# Tuning a nanobody against a Flavobacterium GLPGLI family protein

The starting design is a nanobody that sets all three binding loops, CDR1 to CDR3, against a GLPGLI family protein from Flavobacterium.

Target sequence: MKIKCFLFLLMLASINQSYSQTLKSILTETPLKGIGDETELSKKAAKPMTFSYVYSANKSIQNLISIEKSSIDTIYIEKYGNKYETTSTVNRSSSITYFKNFDLKKYKVLFTRNEKDTNVKEILPSFNWKLIDESKTINGYTCKKATTRNTAFNSNQSIVAWYTEDIFINDGPMHYNGLPGFIIQIEIDDNSILTFDKLVFNKENTAIEEPNNSAPELSFSDYLRQGTK

Starting nanobody: EVQLVESGGGLVQPGGSLTLSCAASGFIFGVEVSAWYRQAPGKKRELVAGISNDGDLYYDDSVKGRFTISRDNAKNSVYLQMNSLRAEDTAVYYCAQLEYDPTKGRRLVWGQGTLVTVSS

The predicted pose of the binder on its target:
């Protein structure tokens, strides 16, 4: 009798988590490789980036949390046999937003650096995931392995994903999506890893508005043409 | 698409000097590390010098005291001052930068290279 009541309570906790309408989390991008493989310079200089994540009502948004600051960079430049100290003020007021609307199959990436806005809109990419019979635990979640090749955005990247079937949200970092569960972790080539942590589930919906900035919406191909002119 | 463009290569005599420049074209969200590599014919590409945003420096032992890497963040430009050049410094020199691309993620970006020939 007592053992059956305990198992019933565990099932109720799992069911309540499955009925959550909003997921909030922290996404951390960590560089795996830098310049000059094996050098301590690259490993020390590589800095993680952190994003807030919200999923609700078939939409998600990921916002860079970087602290906005102005800084003075001092760099030594040697020209004509003389050393020069140059100092510049760098405005690090930067933003990155990833947005998905799964109902409309819409994807946007918006970013700002040095007060220049960019707005790229595309059809939400789809992937041909290869499911692999391998498991590990990440941040308390049992995850399964999948692989694909990302060719979106003129890329050619090998992707390893770790997704959990315990979360019924077929979303992931950046533009990644479409596994039967939530993508807790993505590894992009040997270059970086993106991992969700601090997952919080709420029963209430959170409104997610489609983000905009001052830049015109561009297809990725139009964005590329601007960069090459 | 970000491109790195090197310049400043050429023919120089032993003991001479050259300044290599690397400028980024297109938008770069952020650069953590900039470096110069070189590749002599029939050899693997090797790291020559590197500089981080925090000012940490790296030099290969073969160039210490002769080469100086520097960076101008306002211009997204990286420089390599090469002094007391030797025949062994003959190579194609490549600029590289570790960057985050909002559309693709973190990646290492390469220039196409500039030839440095040290010959009498």
């Amino acid at each position: 009798m007592k053992i059956k009541c305990f198992l019933f309570l565990l099932m109720l906790a799992s069911i309540n988590q499955s009925y959550s309408q909003t997921l909030k989390s922290i996404l951390t991008e960590t560089p795996l490789k830098g310049i000059g493989d094996e050098t301590e310079l690259s490993k020390k200089a590589a800095k993680p980036m952190t994003f807030s994540y919200v999923y609700s009502a078939n939409k998600s948004i990921q916002n860079l949390i970087s602290i906005e600051k102005s800084s003075i960079d001092t760099i030594y430049i040697e020209k004509y046999g003389n050393k020069y100290e140059t100092t510049s003020t760098v405005n690090r007021s930067s933003s990155i937003t990833y947005f998905k609307n799964f109902d409309l199959k819409k994807y946007k990436v918006l970013f700002t650096r040095n007060e220049k806005d960019t707005n790229v809109k595309e059809i939400l990419p789809s992937f041909n995931w290869k499911l692999i019979d391998e498991s590990k635990t990440i941040n308390g979640y049992t995850c399964k392995k999948a692989t694909t090749r990302n060719t979106a955005f003129n890329s050619n990247q090998s992707i390893v994903a770790w997704y959990t079937e315990d979360i019924f949200i077929n979303d992931g970092p950046m533009h990644y999506n479409g596994l039967p569960g939530f993508i807790i972790q993505i590894e992009i080539d040997d270059n970086s890893i993106l991992t969700f942590d601090k997952l919080v589930f709420n029963k209430e919906n959170t409104a997610i508005e489609e983000p905009n900035n001052s830049a015109p919406e561009l297809s990725f191909s139009d964005y590329l043409r601007q960069g090459t002119k | 698409e970000v491109q790195l463009v090197e310049s400043g290569g050429g023919l120089v005599q032993p003991g001479g000097s050259l300044t290599l420049s690397c400028a980024a074209s297109g938008f770069i969200f952020g650069v953590e590390v900039s470096a110069w590599y070189r590749q002599a014919p029939g050899k693997k590409r090797e790291l020559v010098a590197g500089i981080s945003n925090d000012g940490d420096l790296y030099y290969d032992d073969s160039v210490k005291g002769r080469f100086t890497i520097s960076r101008d963040n306002a211009k997204n430009s990286v420089y390599l001052q090469m002094n007391s050049l030797r025949a062994e410094d003959t190579a194609v020199y490549y600029c590289a930068q570790l960057e985050y691309d909002p559309t693709k993620g973190r990646r290492l970006v390469w220039g196409q290279g500039t030839l440095v020939t040290v010959s009498s």

Numbering is sequential along each chain. CDR1 lies against target I96, F111 and R113, while CDR2 meets target L41, A45 and K47. CDR3 reaches from target E29 to F153, and several binder side chains surround target I35.

All structures and binding outcomes here are computer predictions, not measurements. Each step mutates the incumbent, the best design so far, and is carried forward only if it ranks higher.

## F29->I and P102->F

What happens when CDR1 loses a ring and CDR3 gains an aromatic one?

Result: The rank is about the same. Binder F102 adds contacts with target V109, F220 and Y223, while I29 loses the backbone hydrogen bond to target R113. Gains and losses may offset each other.

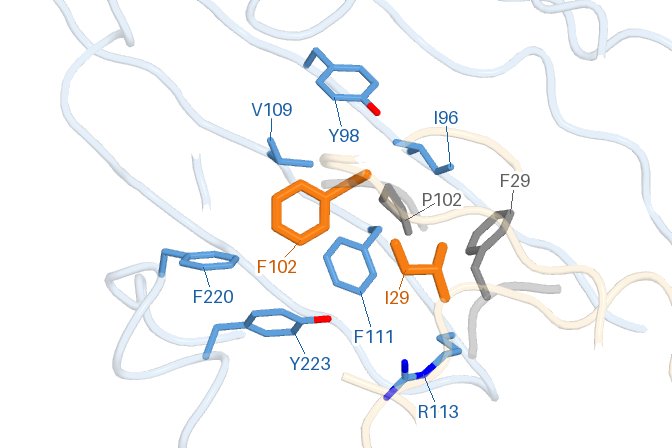
F29->I and P102->F near target I96, F111 and R113, with old side chains gray, new ones orange and target residues blue. Each close-up shows one of several predicted models, with close polar atoms joined by dashes; the text counts only contacts that most of the models share.

## T103->Q

Does a longer polar side chain matter in CDR3?

Result: The design ranks level with the incumbent. Both residues lie against target F153 and F220, so the extra reach finds no new partner.

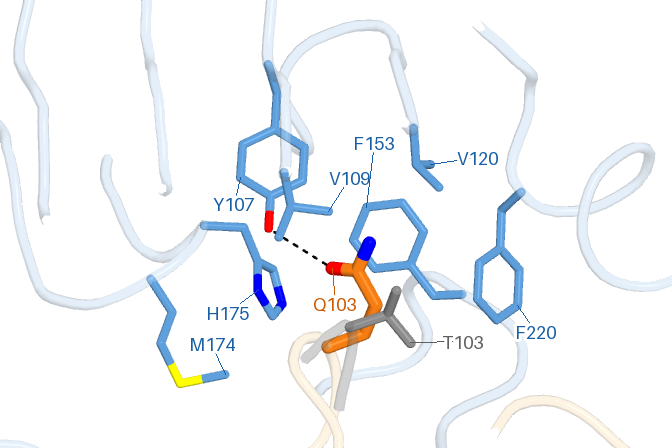
T103->Q beside target F153 and F220.

## L57->Y

How does tyrosine fare at this CDR2 position?

Result: It makes little difference. Leucine only grazes target L41 and tyrosine makes no lasting contact, suggesting little is at stake in this pose.

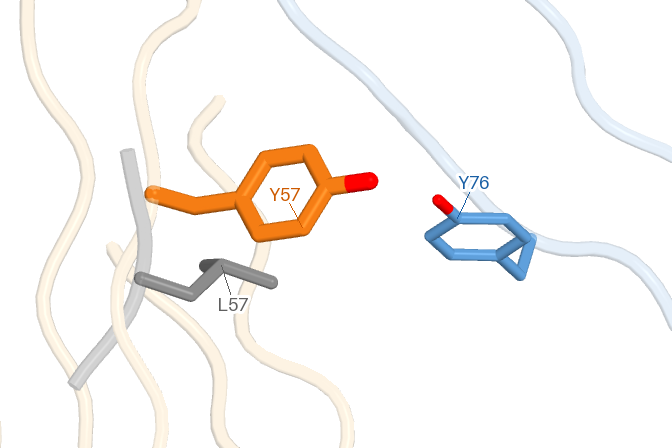
L57->Y with target Y76.

## S52->G

What follows from removing a small CDR2 side chain?

Result: The ranking holds steady. Serine rests against target A45, which glycine merely brushes, so that contact appears dispensable.

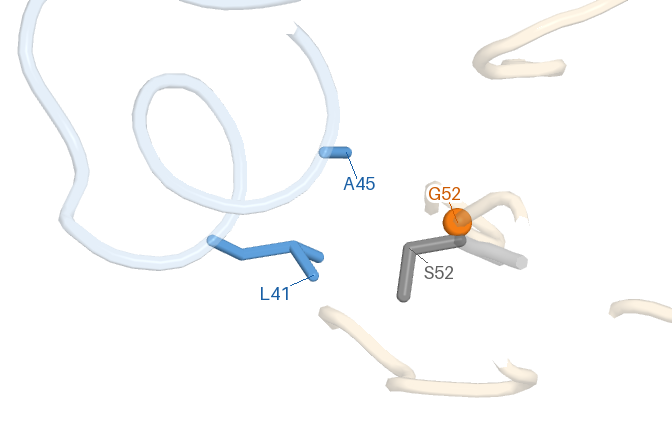
S52->G near target L41 and A45.

## G30->I and S52->D

How do a branched hydrophobe in CDR1 and an acid in CDR2 combine?

Result: The pair ranks higher and becomes the incumbent. Where glycine hardly reached target R113, binder I30 packs against target S94 and I96. Binder D52 trades contact with target A45 for a salt bridge to K47 and a backbone hydrogen bond to R92. Added packing and charge pairing could both contribute, but the pose also shifts, and neither mutation is tested alone.

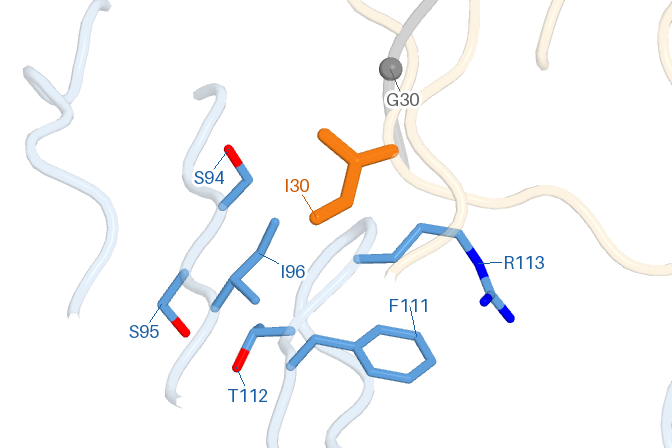
G30->I among target S94, I96 and R113.

## I28->E and Y100->F

What if CDR1 gains a charge while CDR3 loses a hydroxyl?

Result: Together they are expected to hurt. Binder E28 forms a salt bridge with target R113 in place of a backbone hydrogen bond. Binder F100 keeps its packing but cannot hydrogen-bond to target Y98. The pose moves too, leaving the cause unclear.

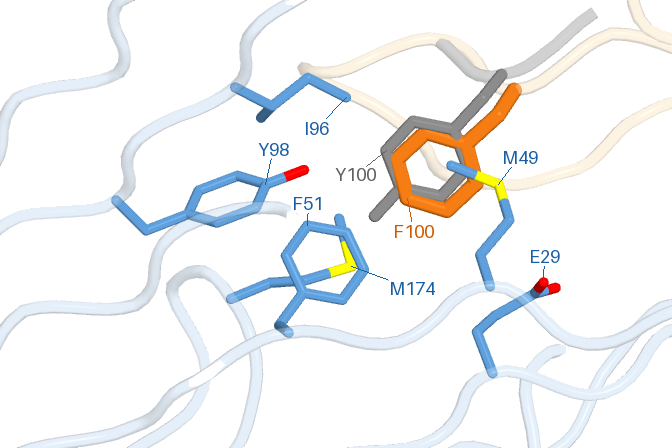
Y100->F near target M49, I96 and Y98.

## F29->Y and L98->V

How does a more polar ring fare alongside a shorter hydrophobe?

Result: This variant ranks lower. Binder Y29 makes a backbone hydrogen bond to target R113 but gives up packing against F111 and Y223. Binder V98 keeps target I35 and loses A46. Reduced nonpolar contact at either site may be responsible.

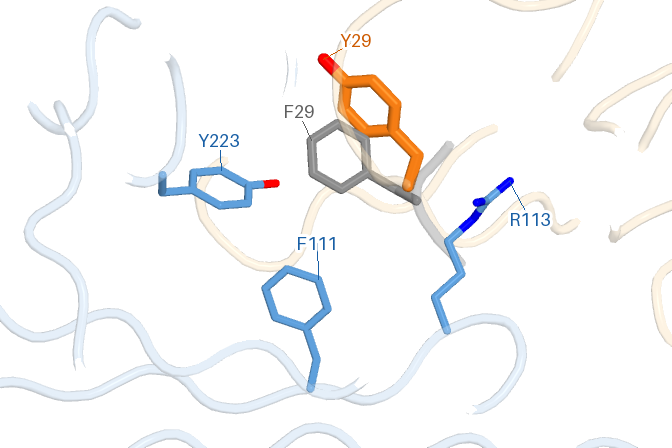
F29->Y with target F111, R113 and Y223.

## E32->L and Y100->L

What do two leucines do beside target M49?

Result: They are expected to help, and both join the incumbent. Binder L32 keeps the contact with target M49 without glutamate's charge, plausibly a better match for methionine. Binder L100 retains target M49 and I96 but loses E29, F51 and the hydrogen bond to Y98. That bond is evidently not essential, though the credit cannot be divided between the mutations.

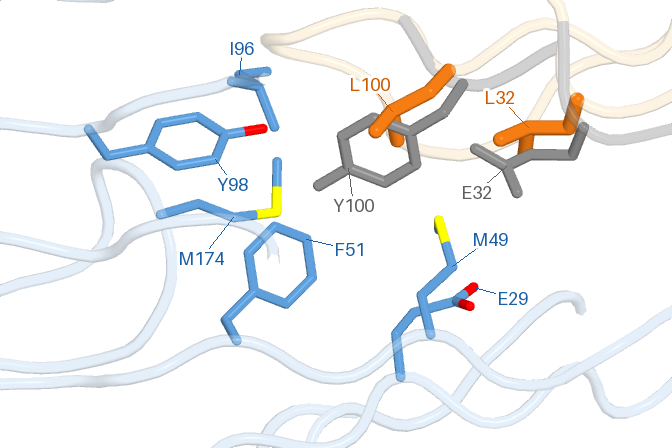
E32->L and Y100->L around target M49, I96 and Y98.

## R106->W

What comes of exchanging a CDR3 arginine for tryptophan?

Result: The design ranks far lower. Tryptophan still lies against target E29 and P31 and hydrogen-bonds to E29. However, the salt bridge to E29 and the hydrogen bond to the target K47 backbone vanish, suggesting that this site needs arginine's charged, hydrogen-bonding tip.

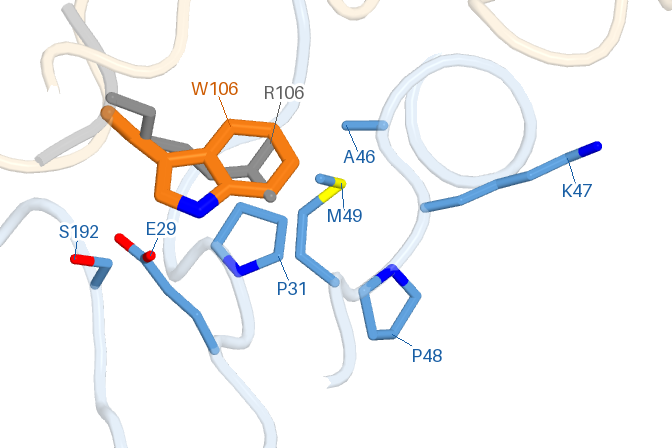
R106->W beside target E29, P31 and K47.

## K104->L

Does the charge on this nearby lysine matter?

Result: Removing it leaves the rank essentially unchanged. Leucine preserves the packing against target S155 and Q157 and the backbone hydrogen bond to Q157, none of which requires a charge.

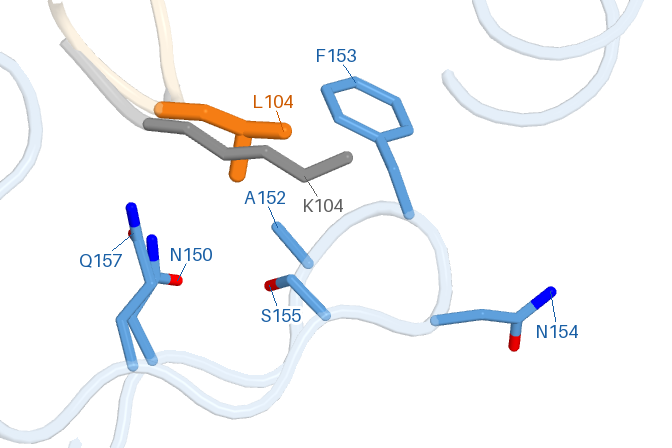
K104->L near target S155 and Q157.

## Y59->V

What happens when a ring at the interface edge becomes valine?

Result: It is expected to hurt greatly. Tyrosine only skims target L41 and valine has no stable contact, so direct contacts explain little. The pose shifts and binder L47 leaves target L41 and S42, hinting that tyrosine supports the surrounding binder surface.

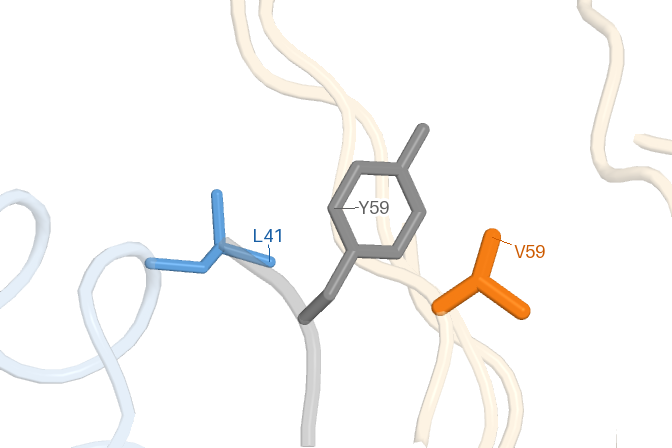
Y59->V with target L41.

## Y58->K and Y59->A

How do lysine and alanine compare with two neighboring tyrosines?

Result: They rank lower. Binder Y58 lies along target L41, K44 and A45, whereas K58 scarcely reaches target E40, and binder A59 makes no steady contact. Lost helix packing, lost support or both could account for the drop.

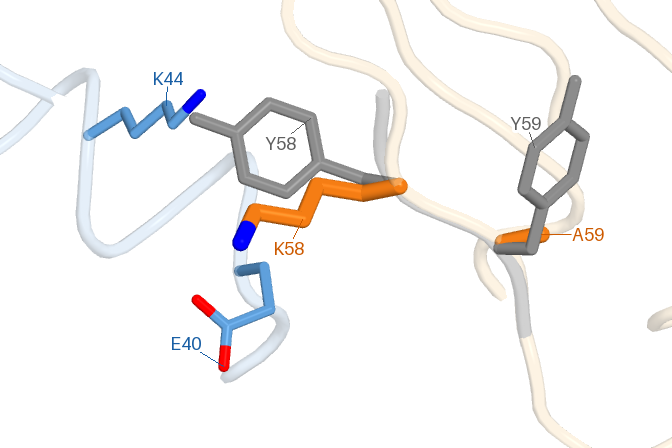
Y58->K and Y59->A near target E40 and K44, with the old binder overlaid on the new pose.

## V33->L

What does one more carbon do in CDR1?

Result: Leucine ranks higher and enters the incumbent. Both side chains touch target I35, so the contacts alone do not explain the gain. Leucine may simply fit more snugly.

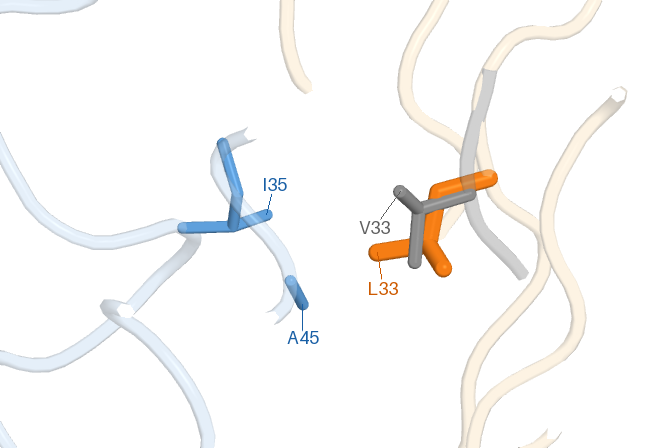
V33->L beside target I35 and A45.

## F27->T and I28->N

What if two CDR1 hydrophobes turn polar?

Result: The pair ranks about even with the incumbent. Binder position 27 moves from target L224 and G227 to Y223, while binder N28 adds hydrogen bonds to target R113 and, through backbone, Y223. Polar bonds may compensate for the reduced hydrophobic surface.

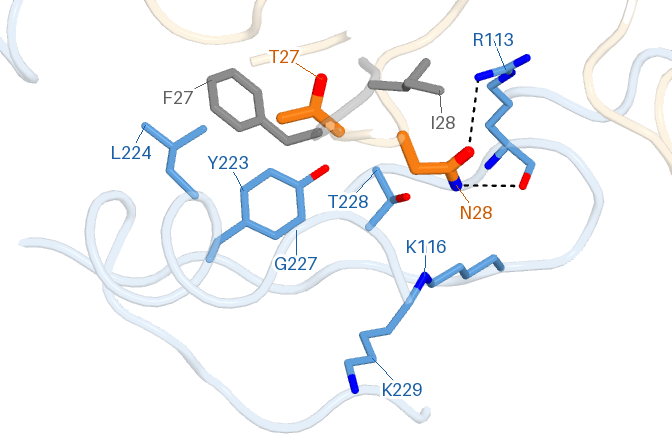
F27->T and I28->N among target R113, Y223, L224 and G227.

## Y59->L and L98->I

How do two mutations that stay hydrophobic fare?

Result: The combination is expected to hurt. Binder position 59 still grazes target L41 and position 98 still meets target I35, but binder L108 loses its contact with I35. Side-chain shape may matter at either mutated site.

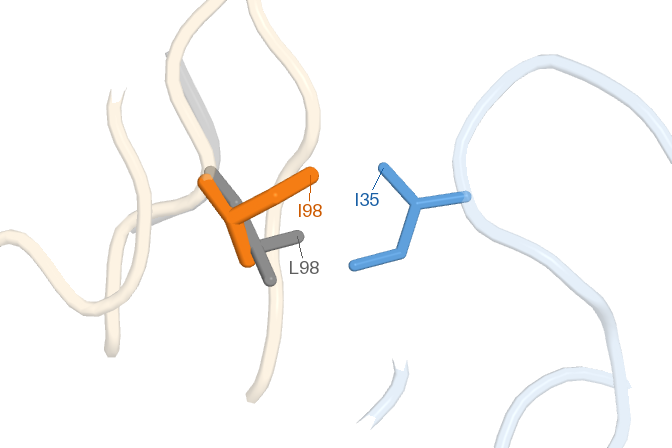
L98->I next to target I35.

## Y58->F and L108->F

What is the effect of placing phenylalanine in both CDR2 and CDR3?

Result: The variant ranks lower. Binder F58 retains target L41, K44 and A45, and binder F108 touches target G36 as well as I35. These contacts do not explain the decline, which could reflect the missing hydroxyl or the added bulk.

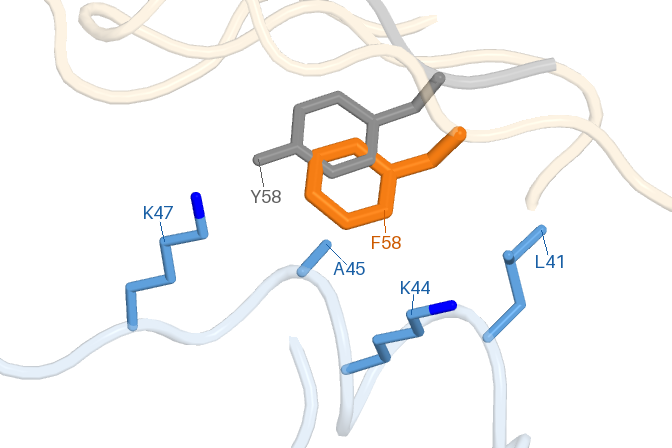
Y58->F along target L41, K44 and A45.

## Y58->E and L98->M

How does an acid in CDR2 combine with a flexible hydrophobe in CDR3?

Result: This design ranks far lower. The pose shifts, and binder E58 hydrogen-bonds to target T39 and the backbone of E40 and L41 while losing K44 and A45. Binder M98 only brushes target I35, where leucine packed. The new bonds apparently cannot replace the lost packing.

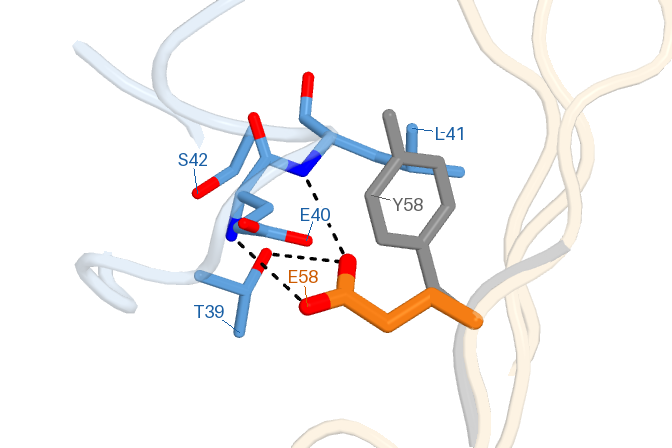
Y58->E near target T39, E40 and L41, with the old binder overlaid on the new pose.

## What this target wants from a binder

The best design carries G30->I, E32->L, V33->L, S52->D and Y100->L. It ranks far higher than the start, and its interface is predicted with confidence.

Final nanobody: EVQLVESGGGLVQPGGSLTLSCAASGFIFIVLLSAWYRQAPGKKRELVAGIDNDGDLYYDDSVKGRFTISRDNAKNSVYLQMNSLRAEDTAVYYCAQLELDPTKGRRLVWGQGTLVTVSS

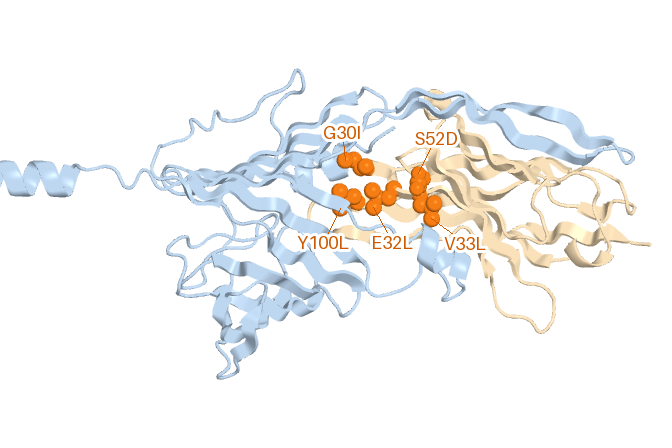
The final complex, with the target pale blue, the binder pale orange and side chains that differ from the start as orange spheres.

The predictions favor well-fitted hydrophobes on two patches. Binder L33, Y37, L98 and L108 surround target I35, while binder F29, I30, L32 and L100 cover the strand surface bearing target M49, I96 and F111. Of the retained mutations, only V33->L is shown to help on its own.

They also favor complementary charges, with binder R106 against target E29 and binder D52, D54 and D56 around target K47. Tyrosine is preferred at binder position 58, against the target helix, and at 59, where its role seems indirect. Binder positions 27, 28, 57, 103 and 104 tolerate some change without gain.

The clearest things to avoid are trading binder R106 for tryptophan and Y59 for valine. Every variant replacing binder Y58 or L98 also ranks lower, although each carries a second mutation. Extra bulk or hydrogen bonds do not by themselves promise stronger predicted binding, especially when they displace existing packing or a salt bridge.